# Redesigning a minibinder against a DUF2384 domain-containing protein

Our target was a DUF2384 domain-containing protein from Alphaproteobacteria.

Target sequence: MLVEVPRTAALPDIPQITDREAEAMARAVIRLFDRWQISDAQAREILGGLPARTFARWKAGEIGRIDRDLATRLSLLMGIHKGLRYLFTDAARGYAWVKKPNSLFGGRTPLDIMAHGDIFSLARVRHYLDAERGGW

Starting binder: SKSKVEKFIEKNMKILKKALKSPDNNEDFKEFLIELEIEDTTEELYEFFKEVRKDKEIWDMLNKKQREIVDELYEEYKKEYEEELKKKNQ

Modelled complex:
């Protein structure tokens, strides 16, 4: 059977990420950014220009309200990590990949693409990793 | 001494059990899964969910929906880990 049966809510209803789920994703993404060894400025740009005070609160474990755009960015970042884990048996090489110039991104690093601050740049990196995973 | 995988399982089984005893266990279970996803290796995740499915005490604490999620994650990580092993042998 070649017909894809969606398990997600890909229909008109937009899946709701609960406040607690978004908070958990925020905590996880803070750990991810530490593993990528990126600056706070870069991390904030990836999150759509998150204010410095808010990001500092996140690092202290004080996660406040997270709107849908930010929750979507967090979800995309979780998926990027999942793709890196699948593609790289050595986790350190997966984290390093984010900083390596890549011809599929015009010689820019995936980090540079993600730090553009727009959600489509995050989705582009996520899509590349999903395509590599799906080819197995 | 305990392997990295065994330490991962022991740590996260304690966290899972605490989440399942919580008054808000459905929410705590979801948060646990989200944070677990940031872990470094497919092997650790595969072996963890394999252990969750074998552990009668933990399995009995899971409700029906939680069991379905664990089964789905187990199959997903099993597939990913098997793919990883194929890459290493090539």
């Amino acid at each position: 059977m070649l017909v894809e049966v969606p398990r997600t809510a890909a229909l008109p209803d937009i899946p709701q990420i609960t406040d607690r789920e978004a908070e958990a994703m925020a905590r996880a993404v803070i750990r991810l950014f530490d593993r990528w060894q990126i600056s706070d400025a870069q991390a904030r740009e990836i999150l759509g220009g998150l204010p410095a005070r808010t990001f500092a609160r996140w690092k202290a474990g004080e996660i406040g309200r997270i709107d849908r755009d930010l929750a979507t960015r967090l979800s995309l970042l979780m998926g990027i990590h999942k793709g890196l884990r699948y593609l790289f048996t050595d986790a350190a090489r997966g984290y390093a990949w984010v900083k390596k110039p890549n011809s599929l991104f015009g010689g820019r690093t995936p980090l540079d693409i993600m730090a553009h601050g727009d959600i489509f740049s995050l989705a582009r990196v996520r899509h590349y990793l999903d395509a590599e995973r799906g080819g197995w | 001494s305990k392997s990295k995988v065994e330490k991962f399982i022991e740590k996260n089984m304690k966290i899972l059990k605490k989440a399942l005893k919580s008054p808000d266990n459905n929410e705590d279970f979801k948060e646990f899964l989200i944070e677990l996803e940031i872990e470094d290796t497919t092997e650790e995740l595969y072996e963890f969910f394999k252990e969750v499915r074998k552990d009668k005490e933990i399995w009995d604490m899971l409700n029906k929906k939680q069991r379905e999620i664990v089964d789905e994650l187990y199959e997903e990580y099993k597939k990913e880990y098997e793919e990883e092993l194929k890459k290493k042998n090539q």

Every structure and effect on binding here came from computation, not from experiment.

## 1. Glu27Trp + Tyr77Trp

Next to the parent, our starting design, this variant was predicted to bind far worse. Binder Glu27 had rested against target Arg20, while Tyr77 only grazed target Arg85. With both tryptophans, no reliable complex emerged, so we could blame neither alone.

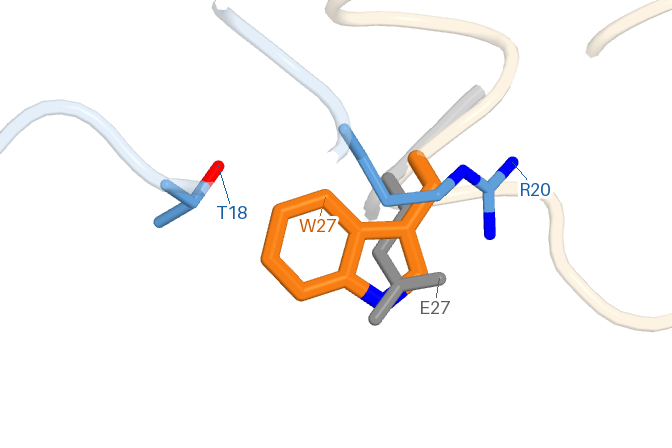
Glu27Trp near Thr18 and Arg20, with the old side chain gray, the new one orange and target residues blue. Each close-up shows one of several predicted models, with close polar atoms joined by dashes; the text counts only contacts that most of the models share.

## 2. Glu35Asp + Glu76Ile + Glu80Trp + Lys88Arg

These replacements were predicted to be highly unfavorable for binding. In binder helix 5, positions 76 and 80 lost their salt bridges to target Lys82 and Arg133, a plausible cost. Asp35 switched its bridge from target Arg27 to Arg31, and Arg88 made no lasting contact.

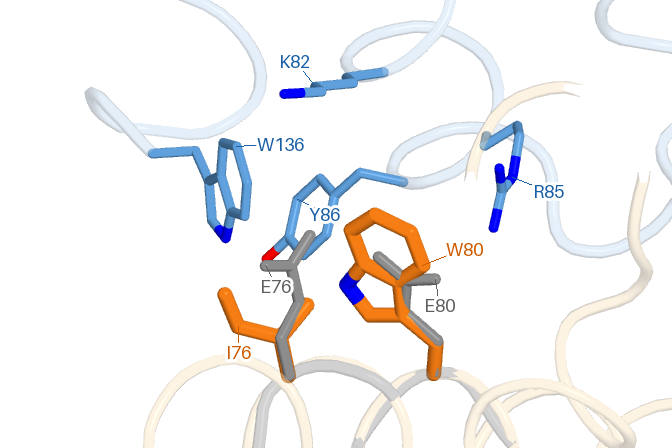
Glu80Trp and Glu76Ile with target Lys82, Arg85, Tyr86 and Trp136, the old binder overlaid on the new pose.

## 3. Glu35Asp + Glu80Ile

The computed call here was weaker binding. The shorter Asp35 again paired with target Arg31, giving up Ala24 and Arg27. Ile80 still touched target Tyr86 but could not pair with Arg133. Binder Glu31 and Asp40 also lost salt bridges, so the damage may have been spread out.

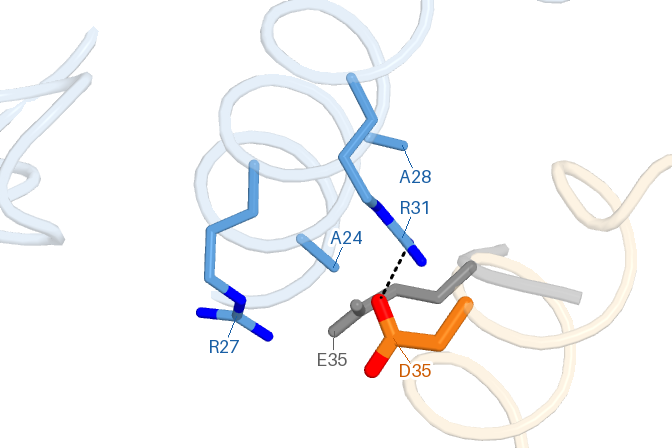
Glu35Asp with target Ala24, Arg27, Ala28 and Arg31.

## 4. Glu27Arg

In this binder, Glu27Arg reduced predicted binding. It put a positive charge in helix 2 beside target Arg20, and the bridges from binder Asp24 to Arg20 and Glu31 to target Arg27 disappeared. Repulsion was the likely reason.

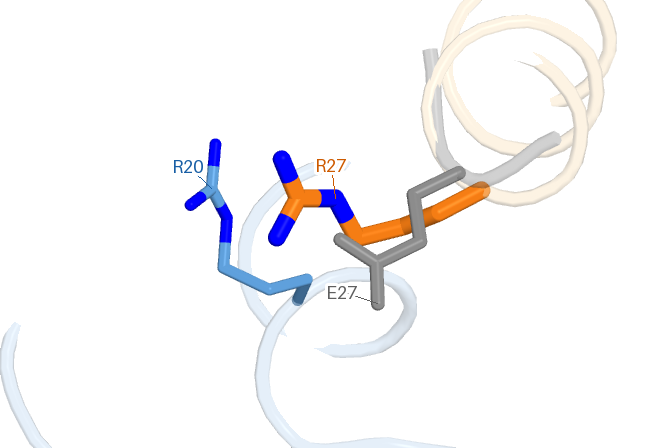
Glu27Arg beside target Arg20.

## 5. Glu31Asn + Glu37Tyr + Glu72Asp + Tyr77Met

After these replacements, the expected affinity was much lower, and the binder had no dependable placement. Its Glu31 had bridged target Arg20 and Arg27, and Glu37 had bridged Arg85, while positions 72 and 77 made little or no contact. Removing those acids together may have cost too much.

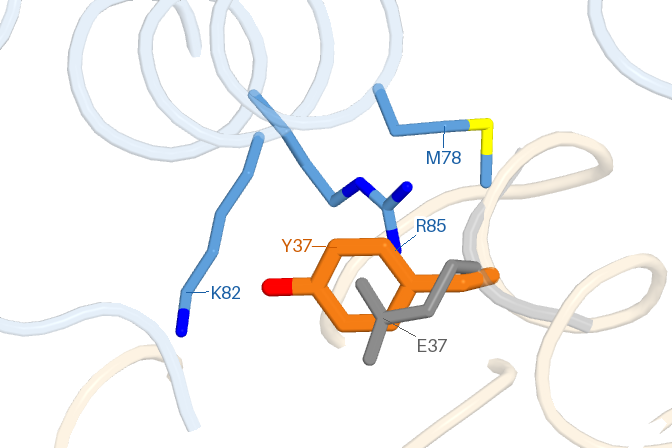
Glu37Tyr with target Met78, Lys82 and Arg85.

## 6. Asp28Gly + Lys30Phe + Leu45Val + Lys87Val

For this variant, modelled affinity declined steeply, again without a trustworthy complex. Binder Asp28 had paired with target Arg20, Lys30 had brushed Glu21, Leu45 had leaned on Arg85, and Lys87 on Trp136. Glycine might also have loosened helix 2, but we could not separate the causes.

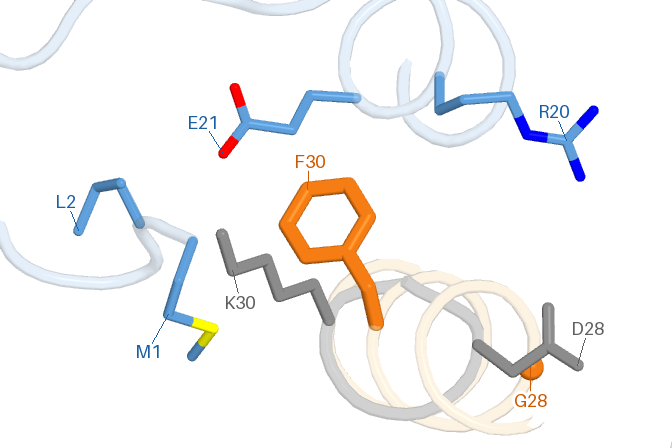
Lys30Phe and Asp28Gly with target Met1, Leu2, Arg20 and Glu21.

## 7. Tyr77Asp + Glu84Gln

Next to the parent, this variant was predicted to bind far better. Where Tyr77 had skimmed target Arg85, Asp77 formed a salt bridge and also hydrogen-bonded to Tyr86. Gln84 stayed against target Thr89 and added hydrogen bonds to the backbone of Arg85 and Tyr86, which an amide can donate and a charged carboxylate cannot. Binder Thr42 joined in on the same stretch. The pair shared the credit, and this became the parent.

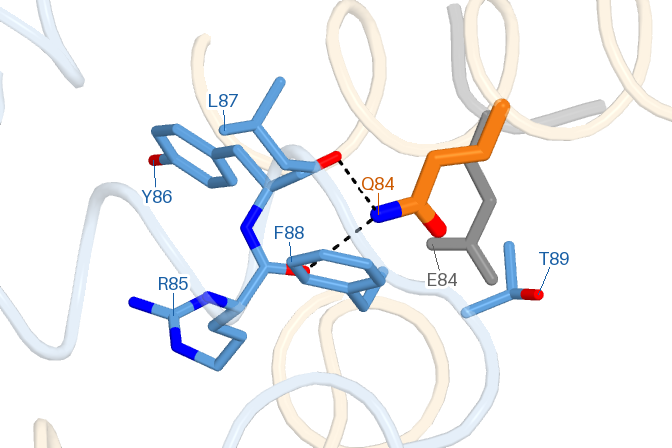
Glu84Gln with the target stretch from Arg85 to Thr89.

## 8. Ile38Gln + Glu39Trp + Glu72Tyr + Gln84His

This set was computed to be strongly unfavorable for binding. Gln38 hydrogen-bonded to target Arg31 but lost isoleucine's packing against Met78 and His81. Trp39 gave up salt bridges to target Arg31 and Arg35, and His84 lost the bond to Arg85's backbone. Tyr72's new contact with target Val5 evidently did not compensate.

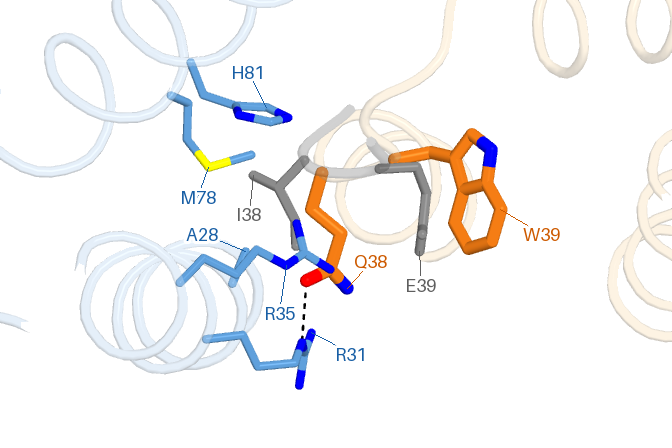
Ile38Gln and Glu39Trp with target Ala28, Arg31, Arg35, Met78 and His81.

## 9. Glu80Gln

Here the predicted call was no real difference, and the parent stayed. Gln80 still lay against target Tyr86 and replaced the salt bridge to Arg133 with a hydrogen bond. Apparently a neutral polar side chain of the same length could serve.

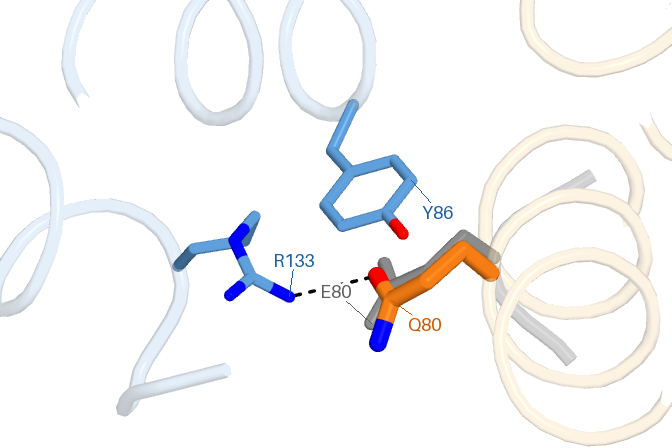
Glu80Gln with target Tyr86 and Arg133.

## 10. Glu39Met + Glu72Val + Glu80Asp + Gln84Val

In this binder, the combination reduced modelled binding. Asp80 kept its target partners and Val72 reached target Ala9, but Met39 lost its salt bridges. Val84 could not hydrogen-bond to the target backbone, and binder Glu76 let go of target Lys82. Those polar losses probably outweighed the added packing.

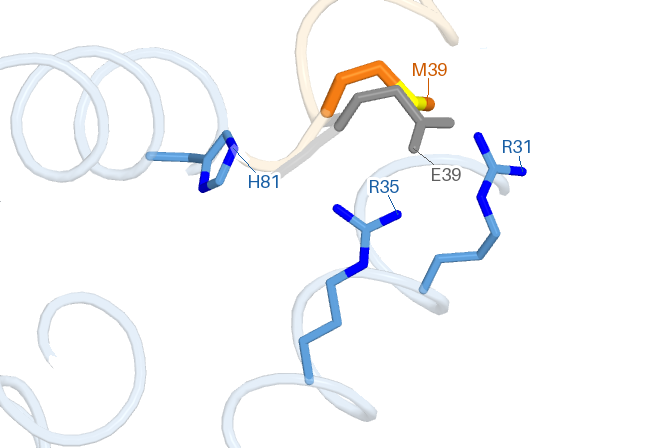
Glu39Met with target Arg31, Arg35 and His81.

## 11. Ile34Ala

After Ile34Ala, the predicted affinity was far lower. Notice that this was a lone replacement. From helix 2, isoleucine had covered target Glu21, Ala24 and Met25, whereas alanine reached only Ala24. Binder Lys30 and Glu39 also lost salt bridges, suggesting that this hydrophobic bulk seated the helix.

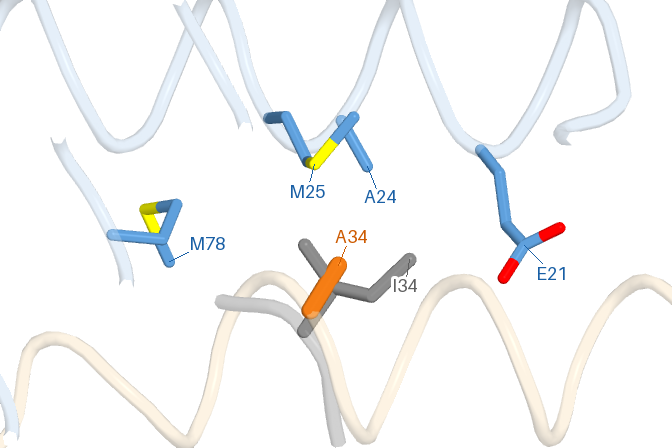
Ile34Ala with target Glu21, Ala24, Met25 and Met78.

## 12. Lys30Thr + Glu37Gln + Ile38Thr + Glu39Gln

For this variant, computed affinity improved, and it became the parent. Thr30 traded a salt bridge with target Glu21 for simple contact, and Gln37 traded one with Arg85 for hydrogen bonds. Thr38 touched less of the target and Gln39 lost its bridges, though both kept their backbone hydrogen bonds. Binder Asp40 newly nestled against target Tyr95. With so much given up, the contacts did not readily explain the gain.

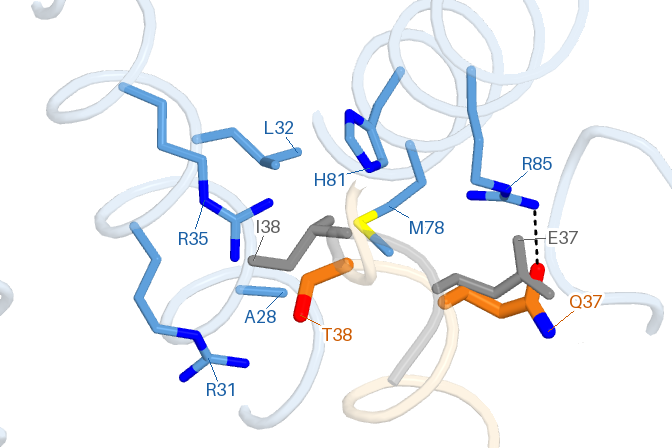
Ile38Thr and Glu37Gln with target Ala28, Arg31, Leu32, Arg35, Met78, His81 and Arg85.

## 13. Phe8Met

Next to the parent, Phe8Met was predicted to bind better, and we carried it forward. Neither side chain, in helix 1, had a stable contact with the target. Yet binder Thr38 now reached target Leu32, and Glu76 hydrogen-bonded to Tyr86. The effect was presumably indirect, perhaps through the binder's own packing.

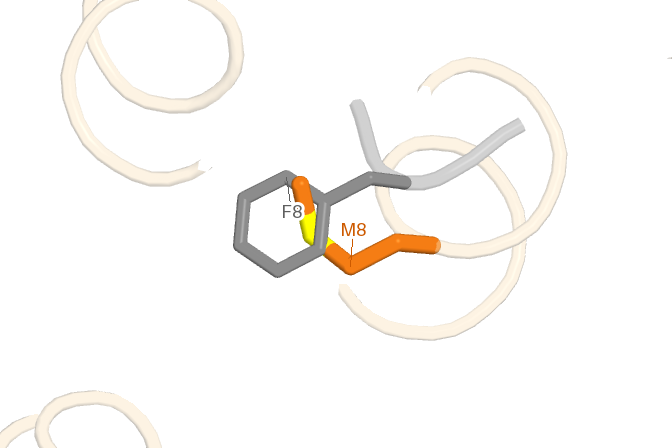
Phe8Met, with no target residue near enough to draw.

## 14. Asp40Met + Thr41Ser + Asp77Tyr + Glu80Gln

These replacements were predicted to be very unfavorable for binding, and the binder shifted. In its loop, Met40 lost aspartate's salt bridge to target Arg35 and hydrogen bond to Tyr95, while position 41 remained peripheral. Tyr77 lost the hydrogen bond to target Tyr86, and Gln80 missed Arg133. Since Glu80Gln alone had been tolerated earlier, the acids at 40 and 77 were the likelier losses.

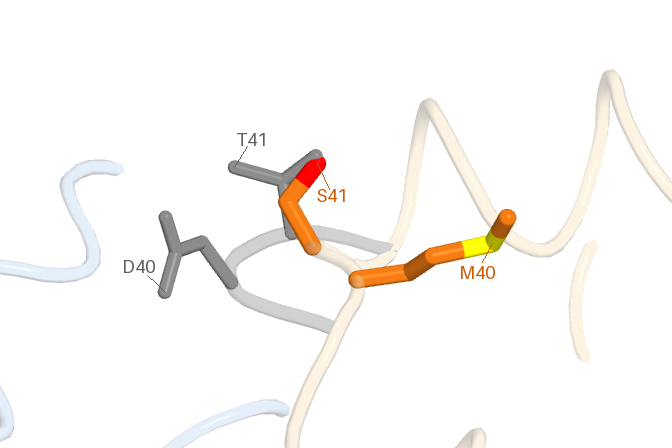
Asp40Met and Thr41Ser, the old binder overlaid on the new pose, with no target residue near enough to draw.

## 15. Glu27Arg + Asp28Arg

The computed call was much weaker binding. Binder Arg28 faced target Arg20 with a like charge where a salt bridge had been, and position 27 lost contact. The binder moved, bringing helix 1 against target Arg85 and Tyr86. As in trial 4, repulsion seemed the best explanation.

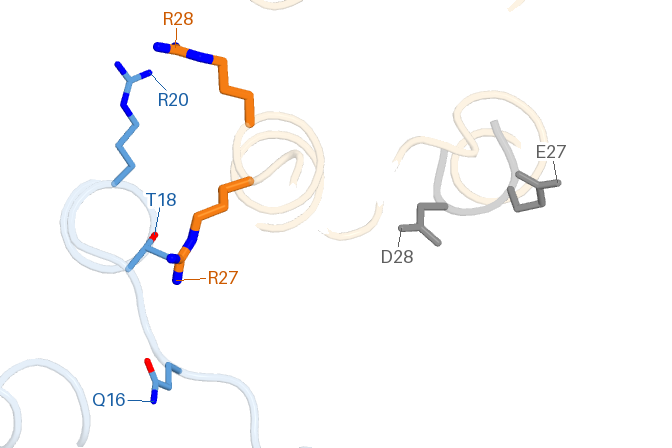
Glu27Arg and Asp28Arg with target Gln16, Thr18 and Arg20, the old binder overlaid on the new pose.

## 16. Glu27Val

In this binder, Glu27Val left predicted binding about the same, so the parent stayed. Valine rested against target Arg20 just as glutamate had. This suggested that position 27 did not need a negative charge, although it fared poorly with a positive one.

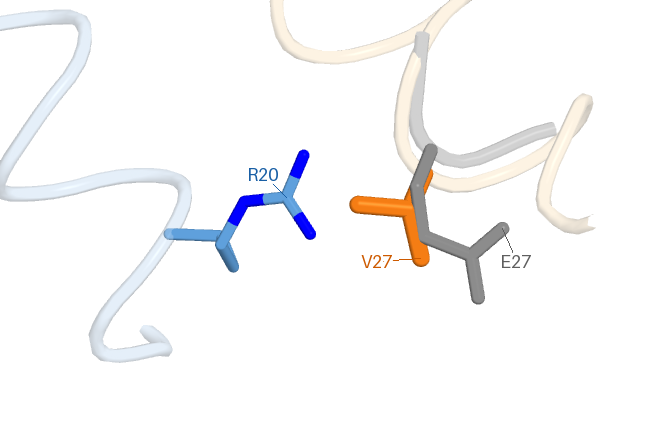
Glu27Val beside target Arg20.

## 17. Gln37Val + Gln84Ser

After this pair, the expected affinity was much lower. Val37 kept its backbone bonds and touched target Met78, but lost the side-chain hydrogen bond to Arg85. Ser84 seemed too short to bond to the backbone of target Arg85 and Tyr86. Either loss could have mattered.

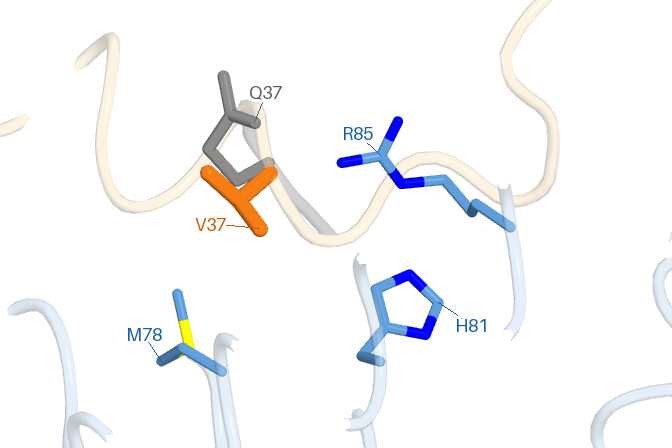
Gln37Val with target Met78, His81 and Arg85.

## What the predictions favored

The best design came from trial 13 and was predicted to bind far better than the start. It carried Phe8Met + Lys30Thr + Glu37Gln + Ile38Thr + Glu39Gln + Tyr77Asp + Glu84Gln.

Final binder: SKSKVEKMIEKNMKILKKALKSPDNNEDFTEFLIELQTQDTTEELYEFFKEVRKDKEIWDMLNKKQREIVDELYEEDKKEYEEQLKKKNQ

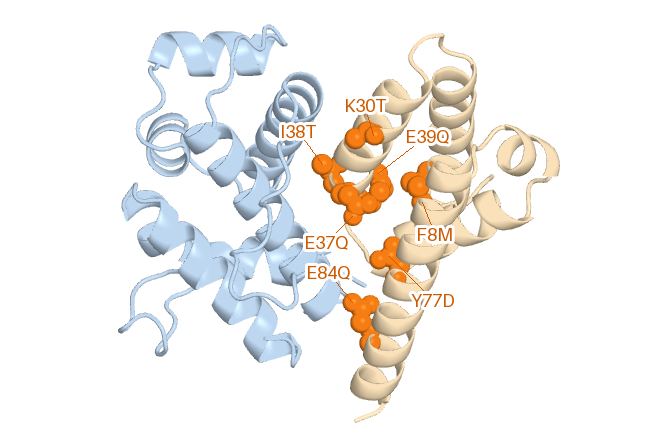
The final complex, target pale blue and binder pale orange, with side chains that differ from the start as orange spheres.

So what did this target want? The predictions favored acids at binder positions 28, 31, 35 and 40, facing target Arg20, Arg27, Arg31 and Arg35. Among them they favored a large hydrophobic side chain, Ile34, the anchor most clearly tested alone. Binder residues 37 to 39 held target His81 through their backbone, and Gln37 also bonded to Arg85.

Along helix 5, the predictions favored polar partners for the target's Lys82 to Thr89 stretch: Glu76, Asp77 and Gln84, with glutamate or glutamine at 80 reaching Arg133. They went against positive charge near target Arg20 and against shrinking Ile34. Variants that put nonpolar side chains at binder positions 37, 40, 80 or 84 also fared worse, although those replacements always came with others.